Biochemist: The target is a helix-turn-helix transcriptional regulator from Gammaproteobacteria, and the binder is a 126-residue nanobody.

Target: MSNLQQPTLAVDRIISRAEFRSLTGISRTTEWRLSQKGLLPDCVIIDNVNLGYRESSYGIWLDKNSFAA

Starting design: QVQLVESGGGLVQPGGSLRLSCAASGFTSSKYILYGMGWFRQAPGQGLEAVAAITGYRDTTYYADSVKGRFTISRDNSKNTLYLQMNSLRAEDTAVYYCAARMLVLDPGDSIVDYWGQGTLVTVSS

How does the nanobody sit?

Structural biologist: The structures and outcomes here are all computed predictions, untested by experiment. Numbering runs sequentially along each chain, with no antibody scheme.

Binder F40, A53, A100, R102 and D114 gather around F67 in a target loop. In CDR1, I33 touches target I26, and Y35 lies against target W61 and N65. CDR2 meets the target helix running through E55, Y58, L62 and D63, while CDR3 reaches target T30 and L34 and forms salt bridges with target R33 and K37.

Biochemist: Call the best design so far the incumbent. Binder V105, in CDR3, has no stable contact with the target. How would you characterise V105I?

Structural biologist: Predicted binding is unchanged, so the starting design stays. Isoleucine finds no lasting contact either, which probably explains why its extra carbon matters little.

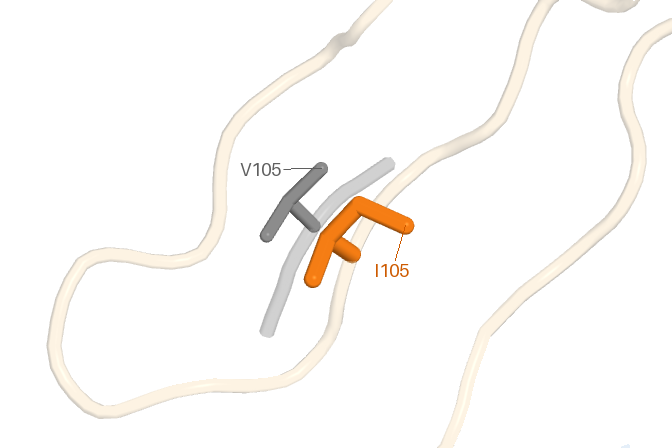
V105I, with the old side chain gray and the new one orange; target residues, blue in the close-ups, are too distant to appear here. Dashes in these pictures mark polar contacts in a single prediction; the text follows the consensus of the predictions, so the two can differ.

Biochemist: Binder I33 touches target I26, while R102 rests on target S66 and F67 and hydrogen-bonds to the S66 backbone. True or false: I33M with R102N would outperform the incumbent.

Structural biologist: False, it is predicted to underperform badly, and the complex cannot be modelled reliably. Asparagine may be too short to replace arginine along the target loop, though either substitution could be responsible.

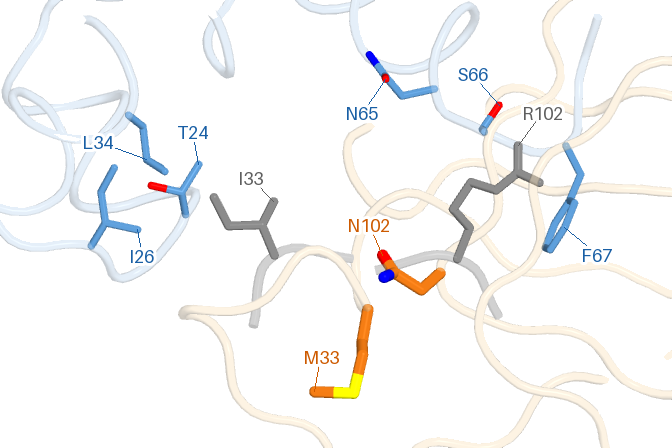
I33M and R102N, overlaid on the earlier design's pose near target I26, S66 and F67.

Biochemist: What is your best estimate for I33Q with A100Y, replacing side chains that touch target I26 and F67 respectively?

Structural biologist: Binding weakens, by this estimate. No dependable pose emerges. Glutamine puts a polar group at a hydrophobic contact, and tyrosine might crowd target F67, but their effects cannot be separated.

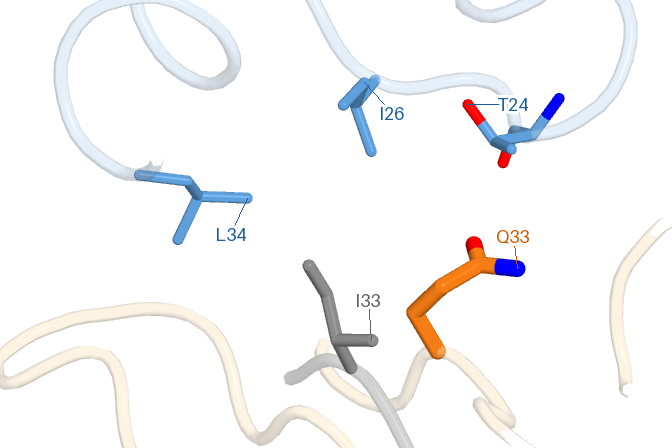
I33Q beside target T24, I26 and L34.

Biochemist: Binder Y35 lies against target W61 and N65, and P108 grazes target K37. Is Y35F with P108E worth synthesizing for tighter binding?

Structural biologist: Yes, likely: it is predicted to bind better and becomes the incumbent. F35 keeps those contacts and adds target L62, while the E108 backbone hydrogen-bonds to target K37. Binder I33 gains target W61, and binder L104 loses target L39. A ring without a hydroxyl may suit this hydrophobic patch, and replacing proline may free the backbone; either could account for the gain.

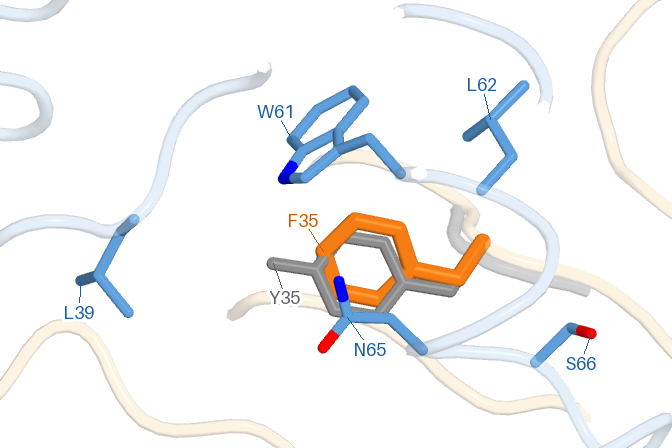
Y35F among target W61, L62 and N65.

Biochemist: The binder's own L34 makes no persistent contact, and its R58 forms a salt bridge with target E55. Characterise the outcome of L34G with R58G.

Structural biologist: Predicted binding is severely impaired, and the nanobody's placement becomes uncertain. Glycine cannot supply that salt bridge, and two new glycines might also make CDR1 and CDR2 too flexible.

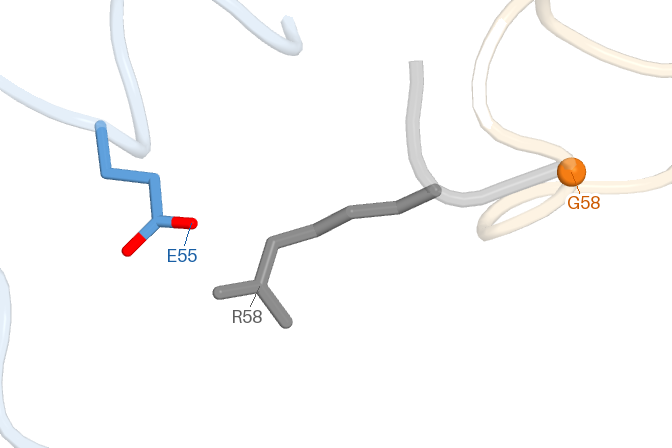
R58G near target E55, with the variant superimposed on the earlier design's pose.

Biochemist: Binder Y57 touches target L23, Y58 and L62 and hydrogen-bonds to E55; binder E108 has its backbone bond to target K37. True or false: Y57V with E108K would beat the incumbent.

Structural biologist: False, the two are predicted to tie, so the incumbent stays. V57 keeps the hydrophobic contacts, but both hydrogen bonds disappear. Binder R58 picks up target Y58 and L62, while binder I33 loses target T24 and binder F35 loses target L62. Either those bonds contribute little or the new packing compensates.

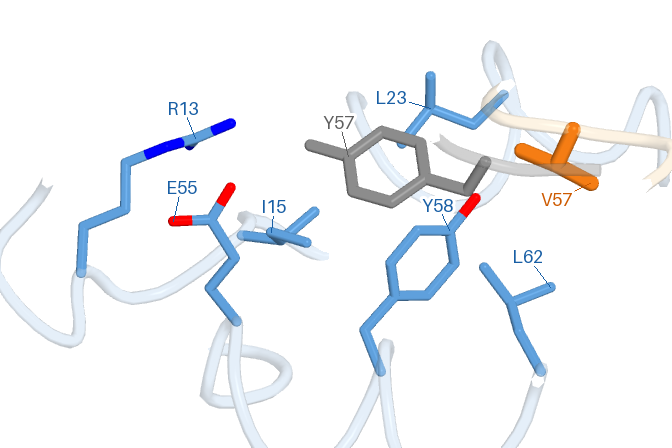
Y57V with target L23, E55, Y58 and L62.

Biochemist: Would you estimate that L34Y with G109D strengthens, weakens or preserves binding? Binder L34 has no regular partner on the target, and G109 only brushes target K37.

Structural biologist: Strengthens, by this estimate, and both substitutions are carried forward. Y34 merely skims target L62, and D109 target K37, so direct contacts explain little. Elsewhere, binder T55 gains a hydrogen bond to target D63 and contact with S66, and binder Y57 reaches target G59. The loops may settle differently, or aspartate may benefit from the nearby positive charge.

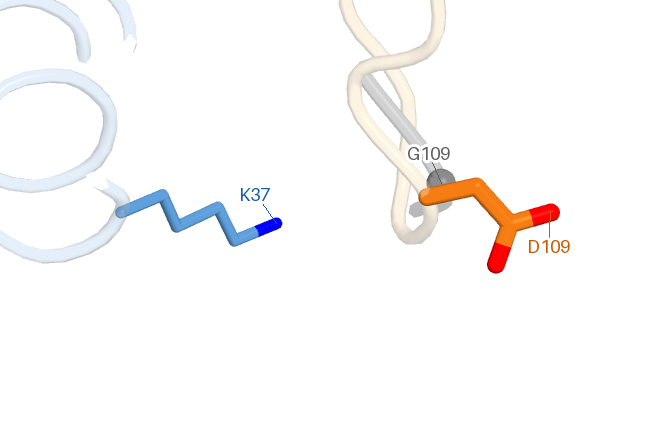
G109D near target K37.

Biochemist: Binder E108 bonds through its backbone to target K37, which D109 grazes. Is E108Y with D109S worth making?

Structural biologist: Probably not; predicted binding looks unchanged, and neither is kept. Y108 adds contact with target R33 and retains the backbone bond, while S109 remains marginal. A backbone interaction can survive a change of side chain, and neither negative charge appears essential.

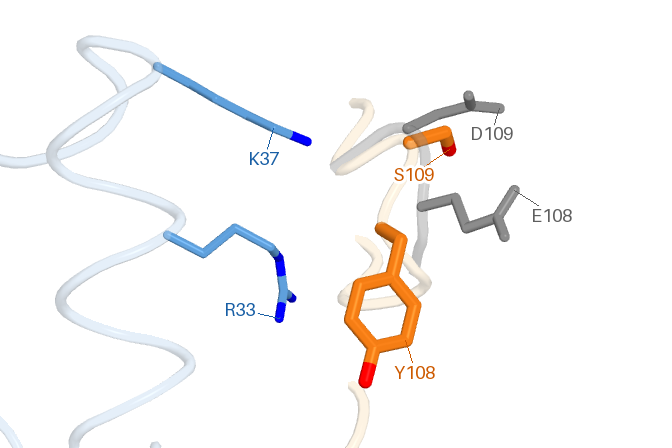
E108Y and D109S beside target R33 and K37.

Biochemist: Binder G38 lightly touches target F67. Binder Y57 lies along target E55, Y58, G59 and L62, hydrogen-bonding to E55. How would you characterise G38L with Y57M?

Structural biologist: Binding is greatly impaired in the prediction. M57 keeps the packing without the hydrogen bond, L38 presses on target F67, and the nanobody shifts. Binder F40 loses target F67, and binder R58 switches its salt bridge from target E55 to D63. Leucine may displace the F67 ring, although this pair cannot establish that.

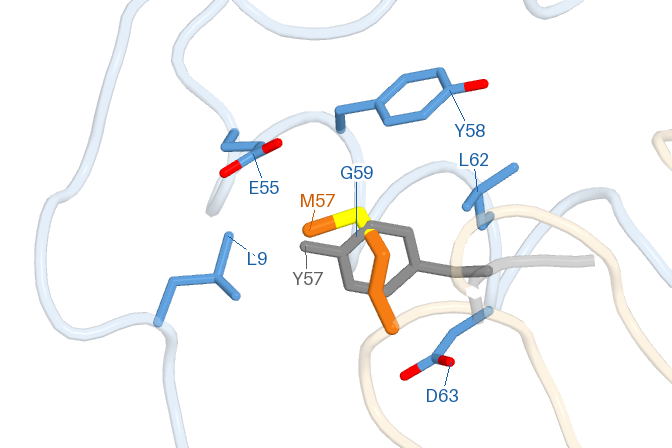
Y57M against target E55, Y58, G59 and L62.

Biochemist: Binder R58 pairs with target E55, and L106 rests on target T30 and L34. True or false: R58L with L106W would outperform the incumbent.

Structural biologist: False, it is expected to underperform. L58 has no stable contact, while W106 keeps the old partners and adds target I26. Among other rearrangements, binder I33 loses target I26 and binder T55 loses its hydrogen bond to target D63. The added packing may not repay the lost polar interactions.

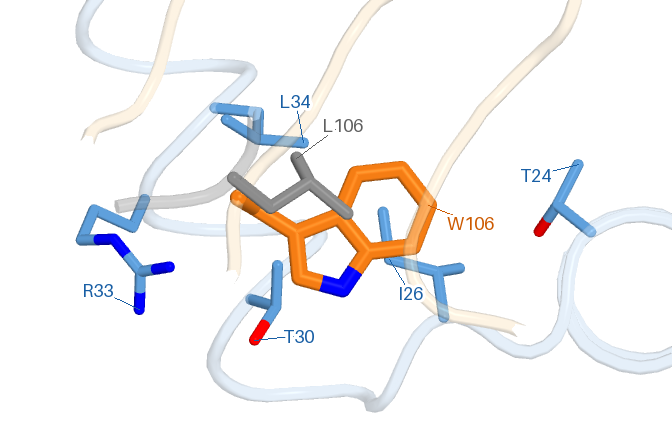
L106W near target I26, T30 and L34.

Biochemist: Binder G36 makes only glancing contact with target F67. What is your best estimate for G36L?

Structural biologist: It weakens binding sharply, by this estimate. There is no trustworthy pose to inspect, but leucine may not fit beside target F67, or CDR1 may need a backbone shape that favors glycine.

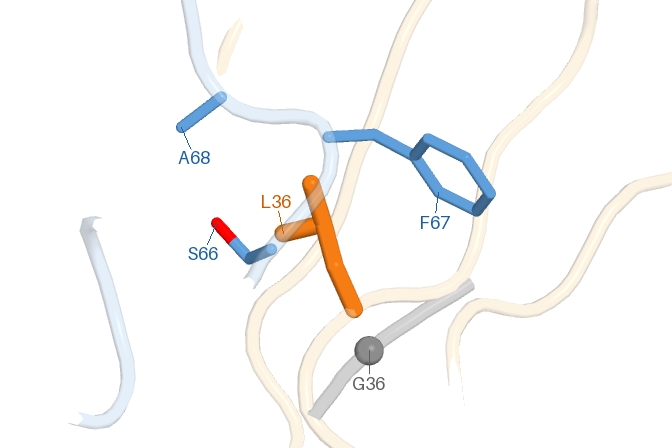
G36L placed on the earlier design's pose, beside target S66, F67 and A68.

Biochemist: Binder G56 skims target L62, and R102 holds target S66 and F67. Is G56D with R102I worth synthesizing?

Structural biologist: No, it is predicted to bind far worse, with no clear docking arrangement. Isoleucine's side chain cannot reproduce arginine's hydrogen bond to the target backbone, and aspartate brings negative charge toward an already acidic helix. Both are plausible costs.

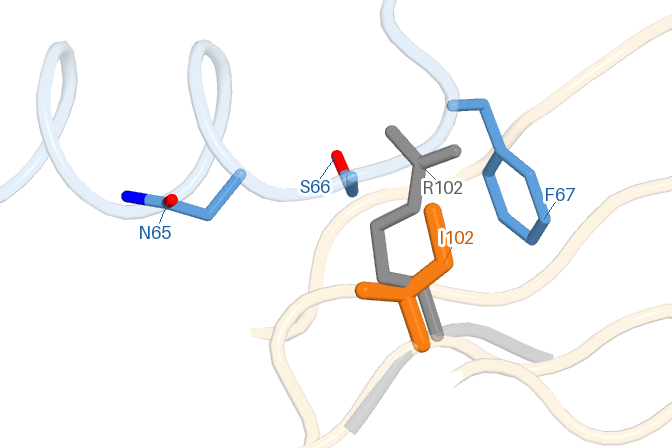
R102I alongside target N65, S66 and F67.

Biochemist: Characterise G36A with I112L. The existing residues just brush target F67 and N65, respectively.

Structural biologist: Modelled binding is heavily impaired. A36 now contacts target S66 and F67, but binder T55 loses the former and binder D114 the latter. Given G36L, I suspect that even a methyl group disturbs the seating of this loop, though I112L may contribute.

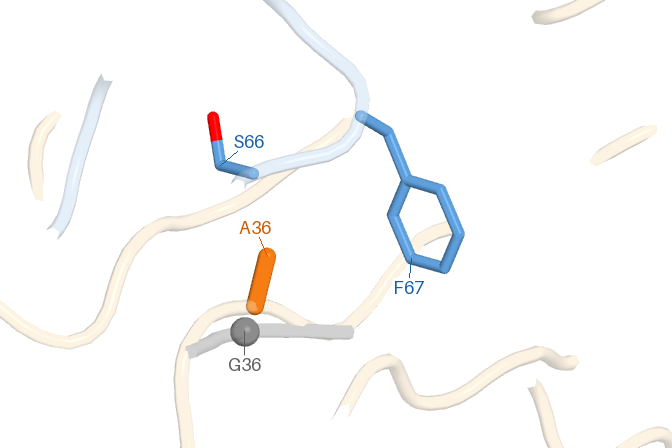
G36A next to target S66 and F67.

Biochemist: Binder M37 has only marginal contact with target F67. True or false: M37W would beat the incumbent.

Structural biologist: False, it is predicted to bind worse. W37 still hardly reaches target F67, while binder A53 loses that ring and binder R102 loses its packing against target S66. The added bulk probably disturbs the site indirectly.

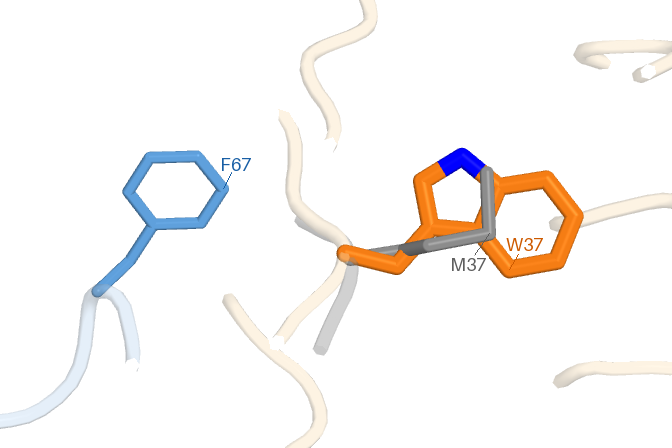
M37W near target F67.

Biochemist: Binder F35 sits against target W61, L62 and N65. Does F35R strengthen, weaken or preserve binding?

Structural biologist: It weakens it greatly, by the computed estimate. R35 retains target W61 and L62 and hydrogen-bonds to the target K64 backbone. Despite some gains elsewhere, binder T55 and R102 lose packing against target S66, and binder L104 leaves target L34. A flexible, charged side chain seems a poor replacement for a ring on this hydrophobic surface.

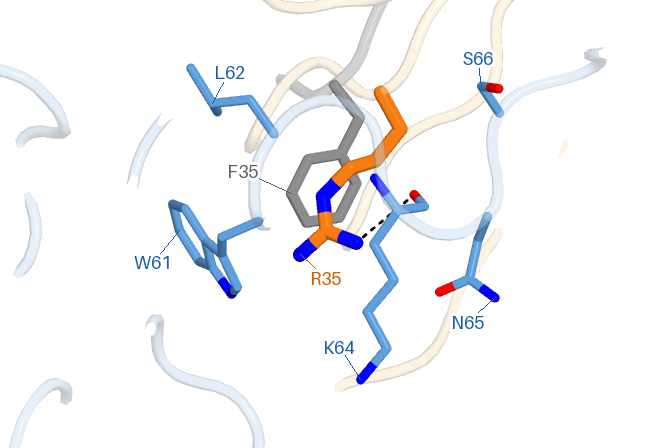
F35R with target W61, L62, K64 and N65.

Biochemist: Binder S30 grazes target G25, and G38 grazes target F67. Would S30H with G38Y be worth making?

Structural biologist: No, predicted binding is much worse, and the geometry of the complex is unresolved. As with G38L, a large side chain may take space that target F67 needs, but both variants carry a second substitution.

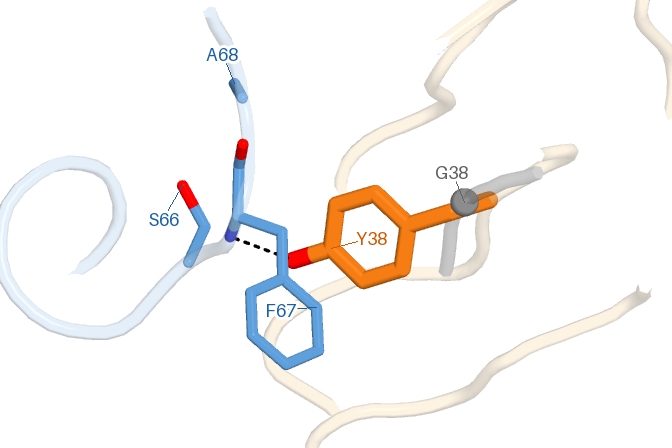
G38Y beside target S66, F67 and A68.

Biochemist: How would you characterise G36Y, replacing the glycine at the edge of target F67?

Structural biologist: Predicted binding is severely impaired, with no convincing pose. Two aromatic rings can stack only if there is room, and this outcome fits the idea that the position needs glycine's small size or backbone freedom.

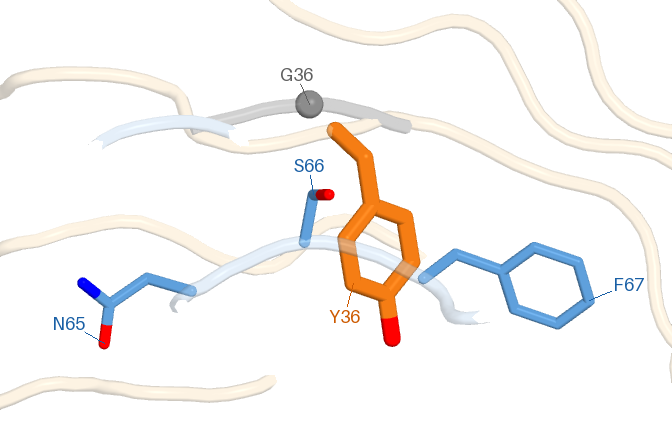
G36Y near target N65, S66 and F67.

Biochemist: Binder Y57 covers target E55, Y58, G59 and L62, with a hydrogen bond to E55. True or false: Y57W would outperform the incumbent.

Structural biologist: True, it is predicted to bind better and becomes the incumbent. W57 gives up the hydrogen bond but keeps the packing and extends it to target D63. The broader ring probably covers the helix more fully. Together with the tie for the valine variant, this suggests that tyrosine's hydroxyl is dispensable.

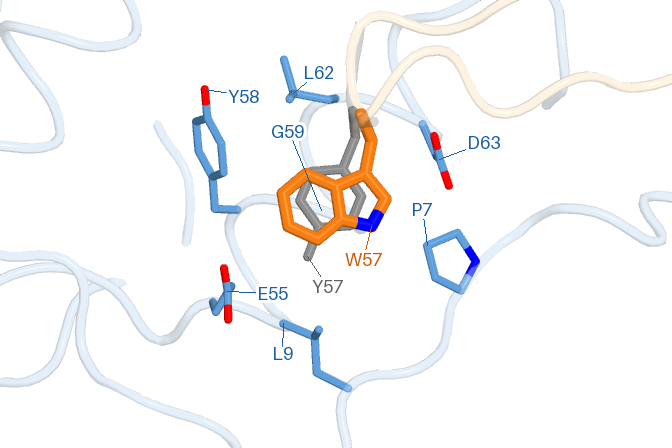
Y57W along target E55, Y58, G59, L62 and D63.

Biochemist: Binder T61 has no sustained contact, while D110 forms salt bridges with target R33 and K37 and touches target L34. What is your estimate for T61N with D110W?

Structural biologist: Binding weakens greatly, by this estimate. W110 lies against target T30, R33, L34 and K37 but cannot form salt bridges, and binder T55 and W57 both lose target D63. Lost charge pairing is a likely cause, though T61N could also unsettle CDR2.

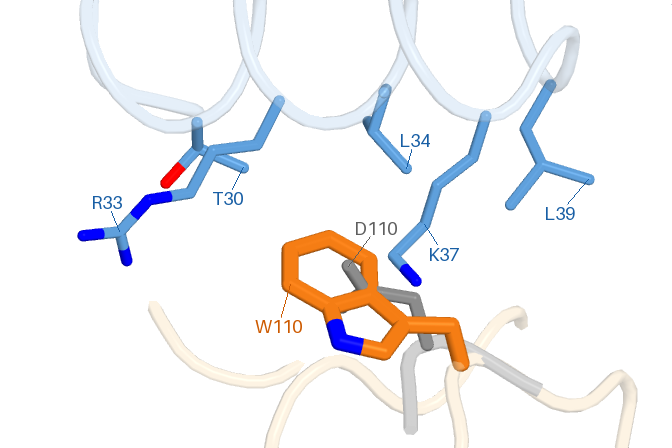
D110W among target T30, R33, L34 and K37.

Biochemist: Which design ranks best overall?

Structural biologist: The one carrying L34Y, Y35F, Y57W, P108E and G109D. It is predicted to bind far better than the start, and its interface is modelled with confidence.

Its sequence: QVQLVESGGGLVQPGGSLRLSCAASGFTSSKYIYFGMGWFRQAPGQGLEAVAAITGWRDTTYYADSVKGRFTISRDNSKNTLYLQMNSLRAEDTAVYYCAARMLVLDEDDSIVDYWGQGTLVTVSS

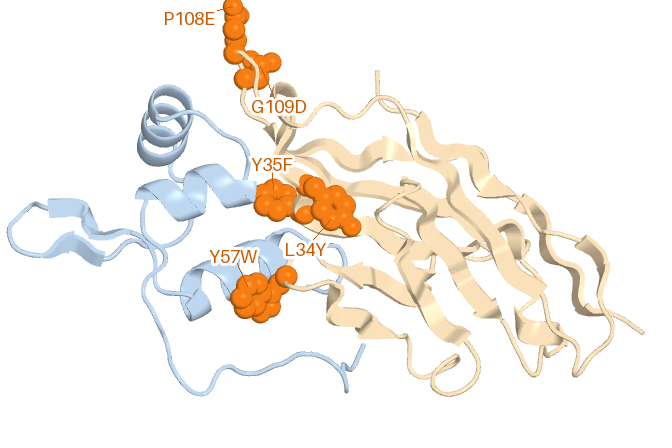
The whole final complex, with the target pale blue, the binder pale orange and side chains that differ from the start as orange spheres.

Biochemist: So what does this target want from a binder?

Structural biologist: The predictions favor leaving room for target F67 among binder F40, A53, A100, R102 and D114. That argues for glycine at binder position 36 and against enlarging M37. Paired substitutions suggest, less directly, keeping G38 and A100 small and retaining R102 to bond with the target backbone.

On the target helix bearing W61 and L62, they favor aromatic side chains: tryptophan at binder position 57, the only gain isolated by a single substitution, and phenylalanine at 35, where arginine fares badly. Binder I33, L104 and L106 supply further hydrophobic contacts, and T55 and Y62 hydrogen-bond to target D63.

They also appear to favor complementary charges, with binder R58 facing target E55 and binder D110 facing target R33 and K37. Binder positions 105, 108 and 109 look more tolerant. The changes to avoid, on these predictions, are trading those salt bridges for hydrophobic bulk and crowding the space around target F67.